Target, a cytoplasmic protein from Oceanospirillaceae (possibly one domain of it): MQIDDAPDEGVIAIPYERLDKATLDAIAEDFVTREGTDYGDVEYSLQDKIAQVIEQLRRGEATLLYDPVQQTCHIQLTATLRQFGWQP

Starting nanobody: EVQLVESGGGLVQPGGSLRLSCAASGGIGAFTIMGWFRQAPGKEREFVAAIMMRVGSTAYADSVKGRFTISADNSKNTAYLQMNSLKPEDTAVYYCAKPRDNGEYDWGQGTLVTVSS

Backbone model:
């Protein structure tokens, strides 16, 4: 699976399974604590929200993006990528 | 919530060019997406172009590939849509959009582009 063939280098979709658990959990934690994410209301623990994001990755509802230049990762909703013209 | 301020629309002859701008009030990180949709009278809103602001990945609708170019000026949190070789079928209200992490979008106010003899 690839993000847009315009080879602007940078950003690639990677399988979440390639990350070790600690790294994946940290990326998911960052995602659930960012503005506007809606992975649960106040009654869910942080660990429950992280598990929900990882499940979305497993089902393909979220996509893990990687910037090899900055060596950073980002989680984006797959439907959003498709609506804005990418084919993850 | 991020405010999106659009500019650059107008009336132009077929074959002409226009440049749209969309300035965001904040919330721009490396993977932040900004893009343009358009809606002609009586038609559904359709995707035009998008960019991931700092990393620079772009996507285009087939109908505009080769004629439109999206770019970013990250010092101004602004995306630009350069529209060349304009055709009457490009006539529409153009809306800047920035998706949020929850799947909702921030939208600009809309800018009318009219391509007419």
């Amino acid at each position: 699976m690839q993000i847009d063939d315009a080879p602007d280098e940078g950003v690639i979709a990677i399988p979440y399974e390639r990350l070790d658990k600690a790294t994946l959990d940290a990326i998911a934690e960052d995602f659930v604590t960012r503005e506007g994410t809606d992975y649960g209301d106040v009654e869910y623990s942080l660990q429950d929200k992280i598990a929900q994001v990882i499940e979305q990755l497993r089902r393909g509802e979220a996509t893990l993006l990687y910037d090899p230049v900055q060596q950073t990762c980002h989680i984006q909703l797959t439907a959003t990528l498709r609506q804005f013209g990418w084919q993850p | 919530e991020v405010q999106l301020v659009e500019s650059g629309g107008g009336l132009v002859q077929p074959g002409g060019s226009l440049r749209l701008s969309c300035a965001a009030s904040g919330g721009i990180g490396a993977f932040t997406i900004m893009g343009w949709f358009r809606q002609a009278p009586g038609k559904e809103r359709e995707f035009v172009a998008a960019i991931m602001m700092r990393v620079g990945s772009t996507a285009y609708a087939d109908s505009v590939k080769g004629r439109f170019t999206i770019s970013a000026d990250n010092s101004k949190n602004t995306a630009y849509l350069q529209m060349n070789s304009l055709k009457p079928e490009d006539t529409a209200v153009y809306y800047c959009a920035k998706p949020r992490d929850n799947g909702e979008y921030d939208w600009g106010q809309g800018t009318l582009v009219t391509v007419s003899s």

The site combines a helical stretch of the target around Thr80 and Phe84, the neighbouring Trp86, a strand surface including Leu65, Asp67, His74 and Gln76, and loop residues such as Val11, Arg34 and Glu35. At the start, all three of the binder's CDRs and framework residues Phe37 and Phe47 take part, with many side chains gathered around target Phe84 and Trp86.

All structures and changes in binding here are computed predictions, not measurements. Numbering is sequential along each chain, with no antibody scheme, and swaps always refer to the binder.

## Step 1: V55A+P99A

Our model estimates that V55A+P99A leaves binding about unchanged. In CDR2, Val55 rests against target Val11 and Asp67, which alanine hardly reaches. In CDR3, Ala99 keeps the proline's contact with target Phe84 but loses Thr80, while binder Tyr105 picks up target Gln83. Smaller side chains seem tolerated at these positions, and the starting design remains the running best.

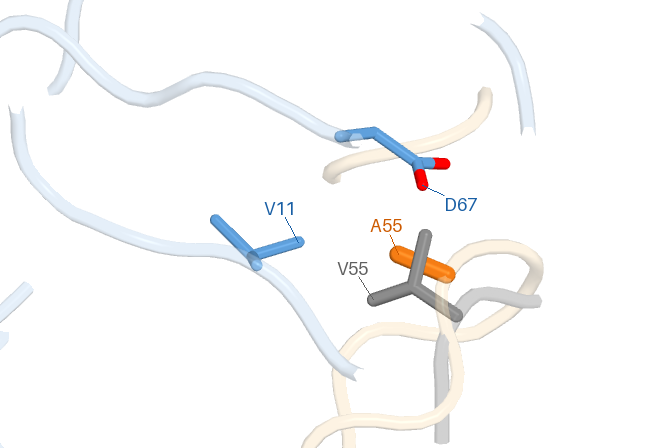
V55A beside target Val11 and Asp67, with the old side chain in gray, the new one in orange and target residues in blue. Here and below, any dashes link polar atoms that lie close in one sampled model; the text follows the consensus of the predictions, so the two can differ.

## Step 2: R100W

The R100W variant is predicted to bind the target about equally well. Arg100 in CDR3 has no lasting partner, whereas tryptophan lies against target Gly36. Hydrogen bonds also appear from the binder's Phe31 backbone to target Gln76 and from binder Asp101 to target Thr37. These additions bring no predicted benefit, and the swap is dropped.

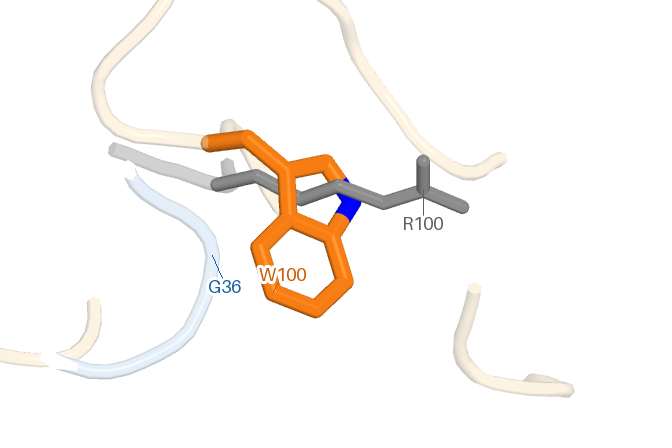
R100W beside target Gly36.

## Step 3: P99S+Y105R

The P99S+Y105R variant is expected to bind about as well as the running best. Both CDR3 positions still touch target Phe84, with Ser99 losing Thr80 and Arg105 adding Gln83. The binder shifts on the target: its Phe31 leaves Val11, Leu65 and Asp67 for Arg34 and a backbone hydrogen bond to Gln76. The gains and losses may cancel, and neither swap is kept.

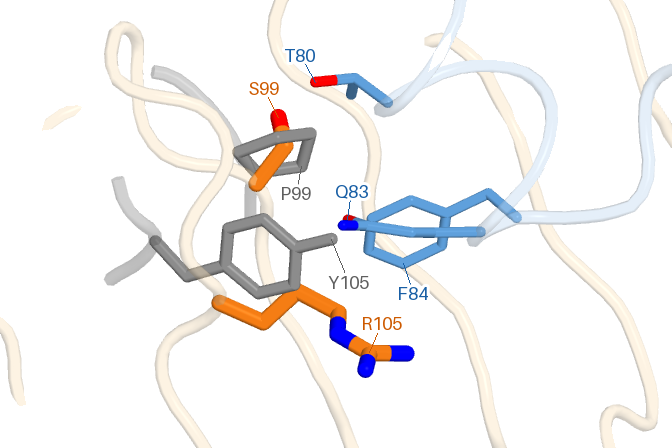
P99S+Y105R with target Thr80, Gln83 and Phe84.

## Step 4: Y105I

Our model estimates that Y105I boosts binding. Tyrosine and isoleucine at this CDR3 position both sit against target Phe84, so the contacts alone do not explain the gain. A compact, branched hydrocarbon may fit beside that ring better than a longer side chain with a polar end. This variant becomes the running best.

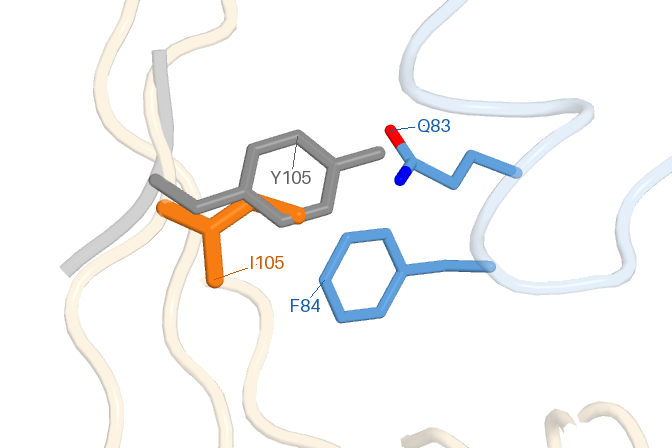
Y105I with target Gln83 and Phe84.

## Step 5: R54Y+G103R

The R54Y+G103R variant is predicted to bind about as well as the running best. In CDR2, Arg54 forms a salt bridge with target Asp67 and touches Gln70, and tyrosine keeps neither contact. In CDR3, Gly103 only grazes target Leu77 and Thr80, while arginine lies along Leu77 and Ala79. Binder Phe31 and Ile33 also gain contact with target Cys73 and Gln76, respectively. New packing may offset the lost salt bridge, but the pair is not carried forward.

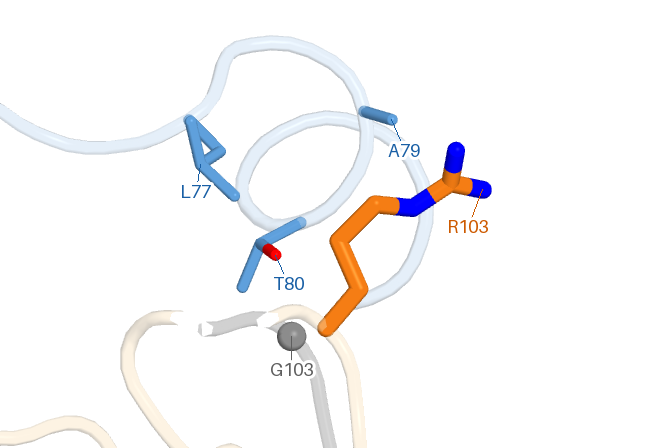
G103R with target Leu77, Ala79 and Thr80.

## Step 6: D101E

D101E is expected to leave binding about where it is. Asp101 in CDR3 touches the target's Phe31 and forms a salt bridge with its Arg34. The longer glutamate keeps the bridge but lies against Arg34 instead of Phe31, and binder Asn102 loses its packing and hydrogen bond with target Gly36. Lengthening the acid offers no apparent advantage, so Asp101 stays.

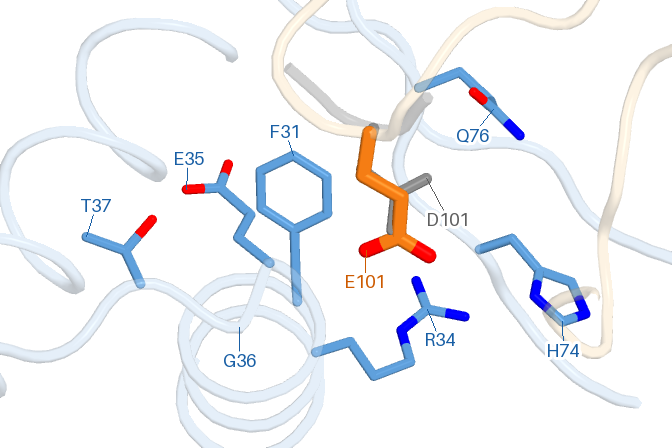
D101E with target residues including Phe31, Arg34, Glu35 and Gly36.

## Step 7: F31Y

Our model estimates that F31Y strengthens binding. The binder's Phe31, in CDR1, lies across target Val11, Leu65, Asp67 and His74. Tyrosine retains most of this packing, adds Cys73, and hydrogen-bonds to Thr72 and to the backbones of Asp67 and Thr72. Binder Met52 loses target Val11. In this arrangement, the added hydroxyl plausibly helps by finding polar partners at the edge of a hydrophobic patch. F31Y joins Y105I in the running best.

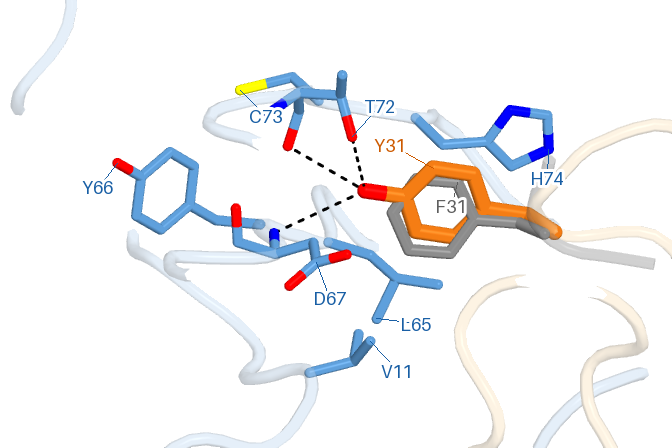
F31Y with target residues including Val11, Leu65, Asp67, Thr72 and His74.

## Step 8: V55Q+D101N

The V55Q+D101N variant is predicted to bind the target better. Gln55 touches both Val11 and Asp67 on the target, where valine by now touches only Val11. Asp101 in the running best sits close to target Glu35, an unfavorable pairing of negative charges. Neutral asparagine removes that pairing and hydrogen-bonds to the backbone of target Phe31, while still packing against that residue.

Binder Met52 regains target Val11. Binder Tyr31 moves onto target Arg34, giving up Leu65 and its hydrogen bonds to the Asp67 and Thr72 backbones. Relief of repulsion is a plausible cause of the gain, but the two swaps cannot be credited separately. Both enter the running best.

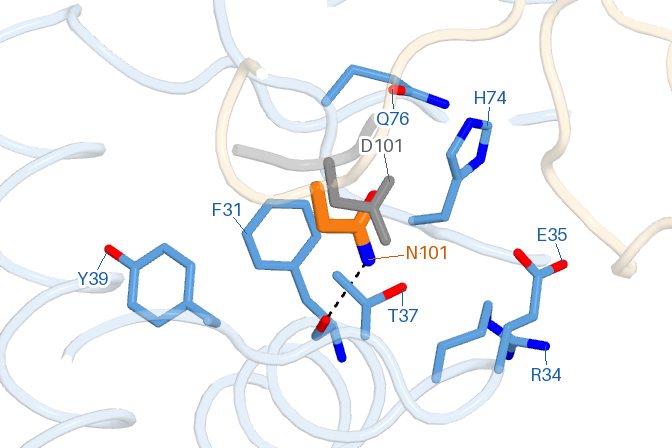
D101N with target residues including Phe31, Arg34 and Glu35.

## Step 9: N101L

The N101L variant is expected to bind less avidly than the running best. Leucine packs against target Phe31 and Arg34, but its side chain cannot replace asparagine's hydrogen bond to the target backbone. The salt bridge between binder Lys98 and target Glu35 also disappears. Hydrophobic contact seems a poor substitute for these polar links, and Asn101 stays.

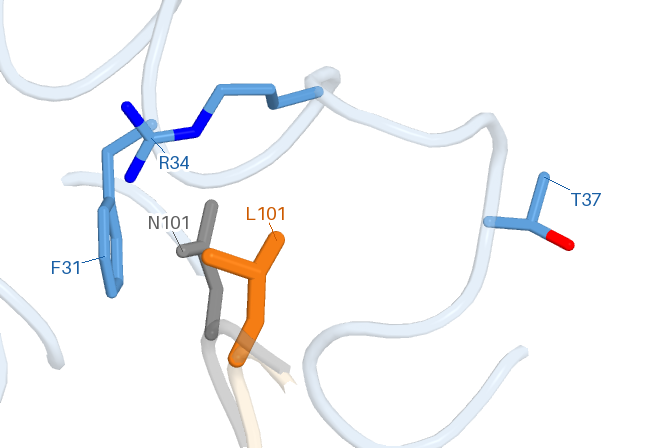
N101L with target Phe31, Arg34 and Thr37.

## Step 10: A97S+P99Y

Our model estimates that A97S+P99Y sharply diminishes binding. Both CDR3 positions keep their target partners: Phe84 for Ser97, and Thr80 and Phe84 for Tyr99. Elsewhere, binder Ile33 loses target Gln76 and binder Gln55 gains target His74. A large ring may crowd the helix, or serine's hydroxyl may suit the hydrophobic surroundings poorly, and this step cannot separate the two. Both swaps are dropped.

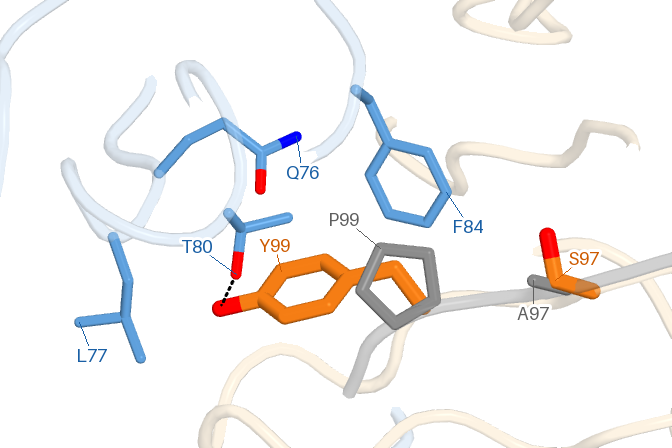
A97S+P99Y with target Gln76, Leu77, Thr80 and Phe84.

## Step 11: A30W

The A30W variant is predicted to bind about equally well. Ala30 in CDR1 just brushes target Arg34, while tryptophan reaches target Gln70 and forms a hydrogen bond. The position appears to have room for bulk, but a bond to a loop side chain may be worth little when water can satisfy the same groups. Ala30 is retained.

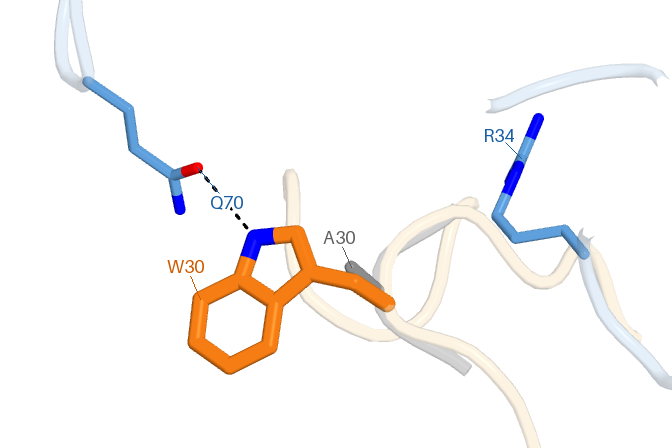
A30W with target Arg34 and Gln70.

## Step 12: Y31F

The Y31F variant is expected to bind about as well as the running best. Binder Tyr31 now touches target Arg34 and His74, and hydrogen-bonds to Gln76 through its own backbone. Phenylalanine instead packs against Leu65, His74 and Gln76. Binder Gln55 gains a hydrogen bond to target Asp67, while binder Ile33 loses target Gln76.

This reverses step 7 at no predicted cost, perhaps because tyrosine already lost its bonds to the target backbone in step 8. A swap's value can depend on the rest of the design. Tyr31 stays in the running best.

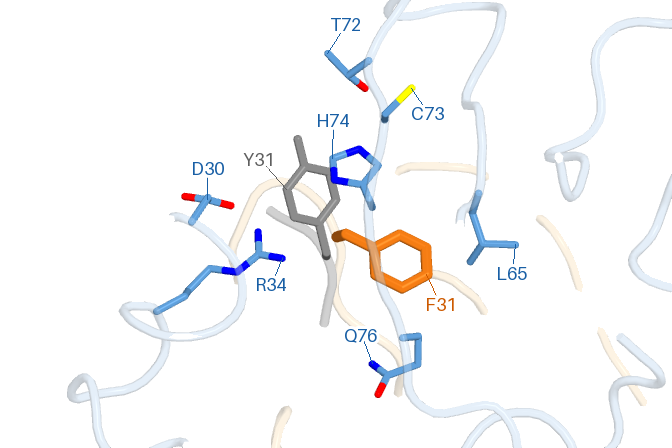
Y31F with target residues including Arg34, Leu65, His74 and Gln76.

## Step 13: P99L

Our model estimates that P99L greatly weakens binding. Leucine touches target Thr80 and Phe84 just as proline does, but binder Ile33 loses target Gln76 and binder Asn101 loses its hydrogen bond to the target's Phe31 backbone. Alanine and serine were tolerated here in earlier paired swaps, while both leucine and tyrosine accompany large predicted losses. That points to limited space more than a need for proline's rigidity. Pro99 stays.

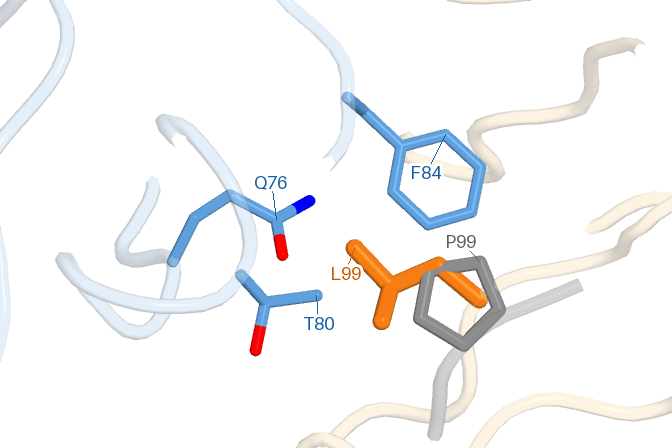
P99L with target Gln76, Thr80 and Phe84.

## Step 14: I33V+N101Y

The I33V+N101Y variant is predicted to bind the target much worse. In CDR1, the shorter Val33 keeps target Phe84 and Trp86 but no longer reaches Gln76. Tyr101 spreads over target Phe31, Glu35 and Asp38 without asparagine's hydrogen bond to the backbone. Binder Gln55 gains target His74. Either swap could contribute to the drop, and neither is kept.

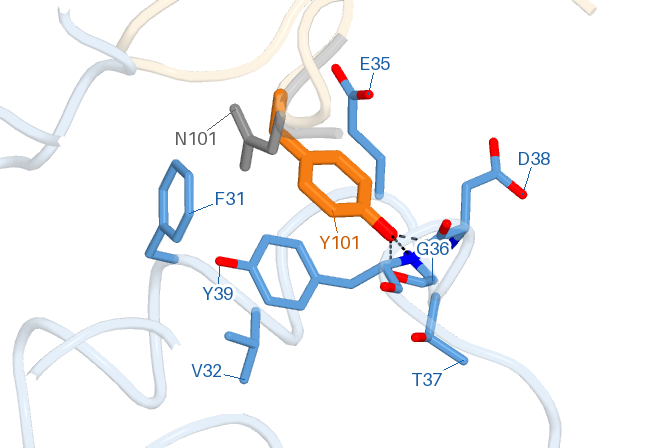
N101Y with target residues including Phe31, Glu35 and Asp38.

## Step 15: A30E+I33H

The A30E+I33H variant is expected to bind less avidly than the running best. Glu30, like alanine, makes only glancing contact with target Arg34, despite their opposite charges. His33 stays against target Phe84 and Trp86 and replaces packing on Gln76 with a hydrogen bond. A polar ring may fit this largely hydrophobic spot less well than isoleucine, though a cost from Glu30 cannot be excluded. The pair is dropped.

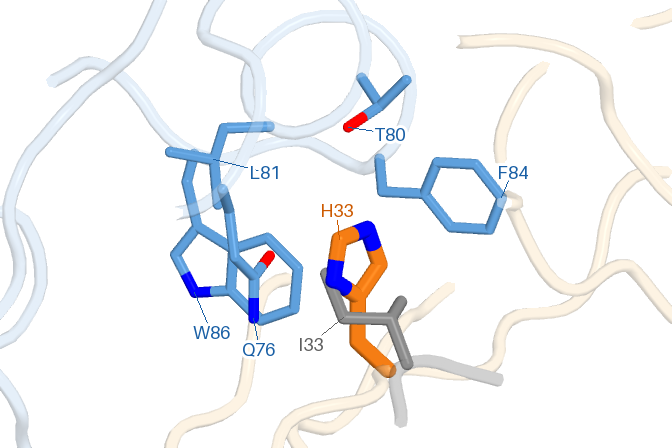
I33H with target residues including Gln76, Phe84 and Trp86.

## Step 16: I33W

Our model estimates that I33W diminishes binding. Tryptophan hydrogen-bonds to target Gln76 and adds Leu81 to the contacts with Phe84 and Trp86. However, binder Ala50 and Met52 both lose target Trp86, and binder Tyr31 moves from target Arg34 to Val11 and Asp67, hydrogen-bonding to the latter. The large ring seems to gain its contacts at its neighbours' expense, so Ile33 stays.

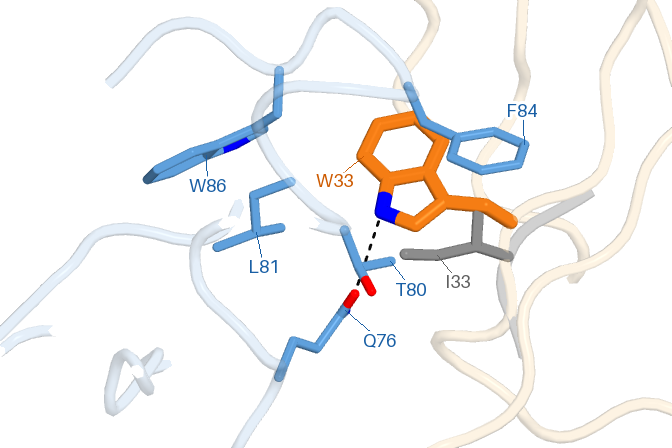
I33W with target residues including Gln76, Leu81, Phe84 and Trp86.

## Step 17: N101F

The N101F variant is predicted to bind the target worse. Like leucine, phenylalanine lies against target Phe31 and Arg34 but lacks the hydrogen bond to the backbone. Every larger, more hydrophobic replacement for Asn101 loses this bond, which suggests it matters more than added packing. The swap is not kept.

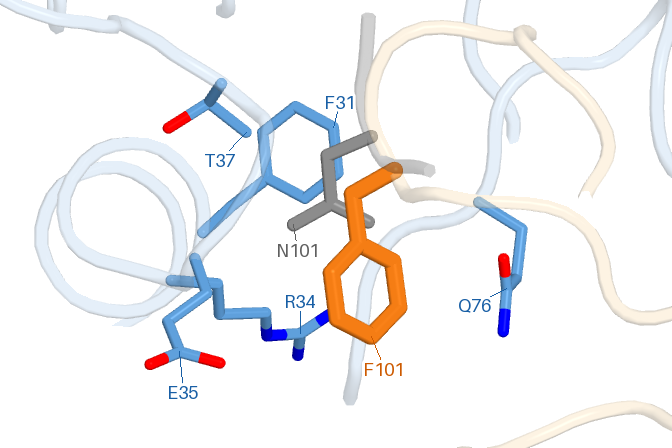
N101F with target residues including Phe31, Arg34 and Glu35.

## The resulting design

The best design overall carries F31Y+V55Q+D101N+Y105I. It is predicted to bind far better than the start, and its interface is modelled with confidence.

Its sequence: EVQLVESGGGLVQPGGSLRLSCAASGGIGAYTIMGWFRQAPGKEREFVAAIMMRQGSTAYADSVKGRFTISADNSKNTAYLQMNSLKPEDTAVYYCAKPRNNGEIDWGQGTLVTVSS

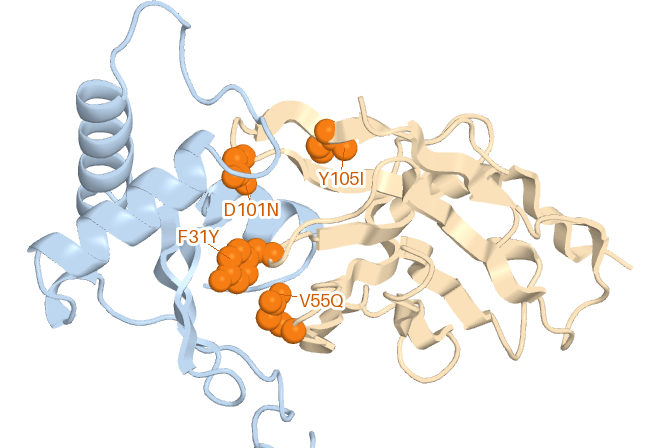
The whole complex, with the target in pale blue, the binder in pale orange and side chains that differ from the start as orange spheres.

## What this target wants

The predictions favor a close, mostly hydrophobic fit around target Phe84 and Trp86. Binder Ile33, Phe37, Phe47, Ala50, Ala97, Pro99 and Ile105 surround Phe84. Binder Ile33, Ala50, Met52 and Ala59 meet Trp86, and Ser57 hydrogen-bonds to it. Isoleucine is the preferred side chain among those tried at 33 and 105, and position 99 appears to need a small one.

Near target Phe31 and Glu35, the predictions favor a small, neutral hydrogen-bonding residue at binder position 101. Glu35 also takes a salt bridge from binder Lys98 and hydrogen bonds from binder Thr32 and the Gly29 backbone. Beside target His74, either tyrosine or phenylalanine serves at binder position 31 in the finished design. Binder Gln55 covers target Val11 and Asp67, though its own contribution is untested.

The changes to avoid, by these predictions, are bulk at 99, rings at 33 and large hydrophobic side chains at 101. Adding tryptophan at 30 or 100 creates new contacts without improving predicted binding.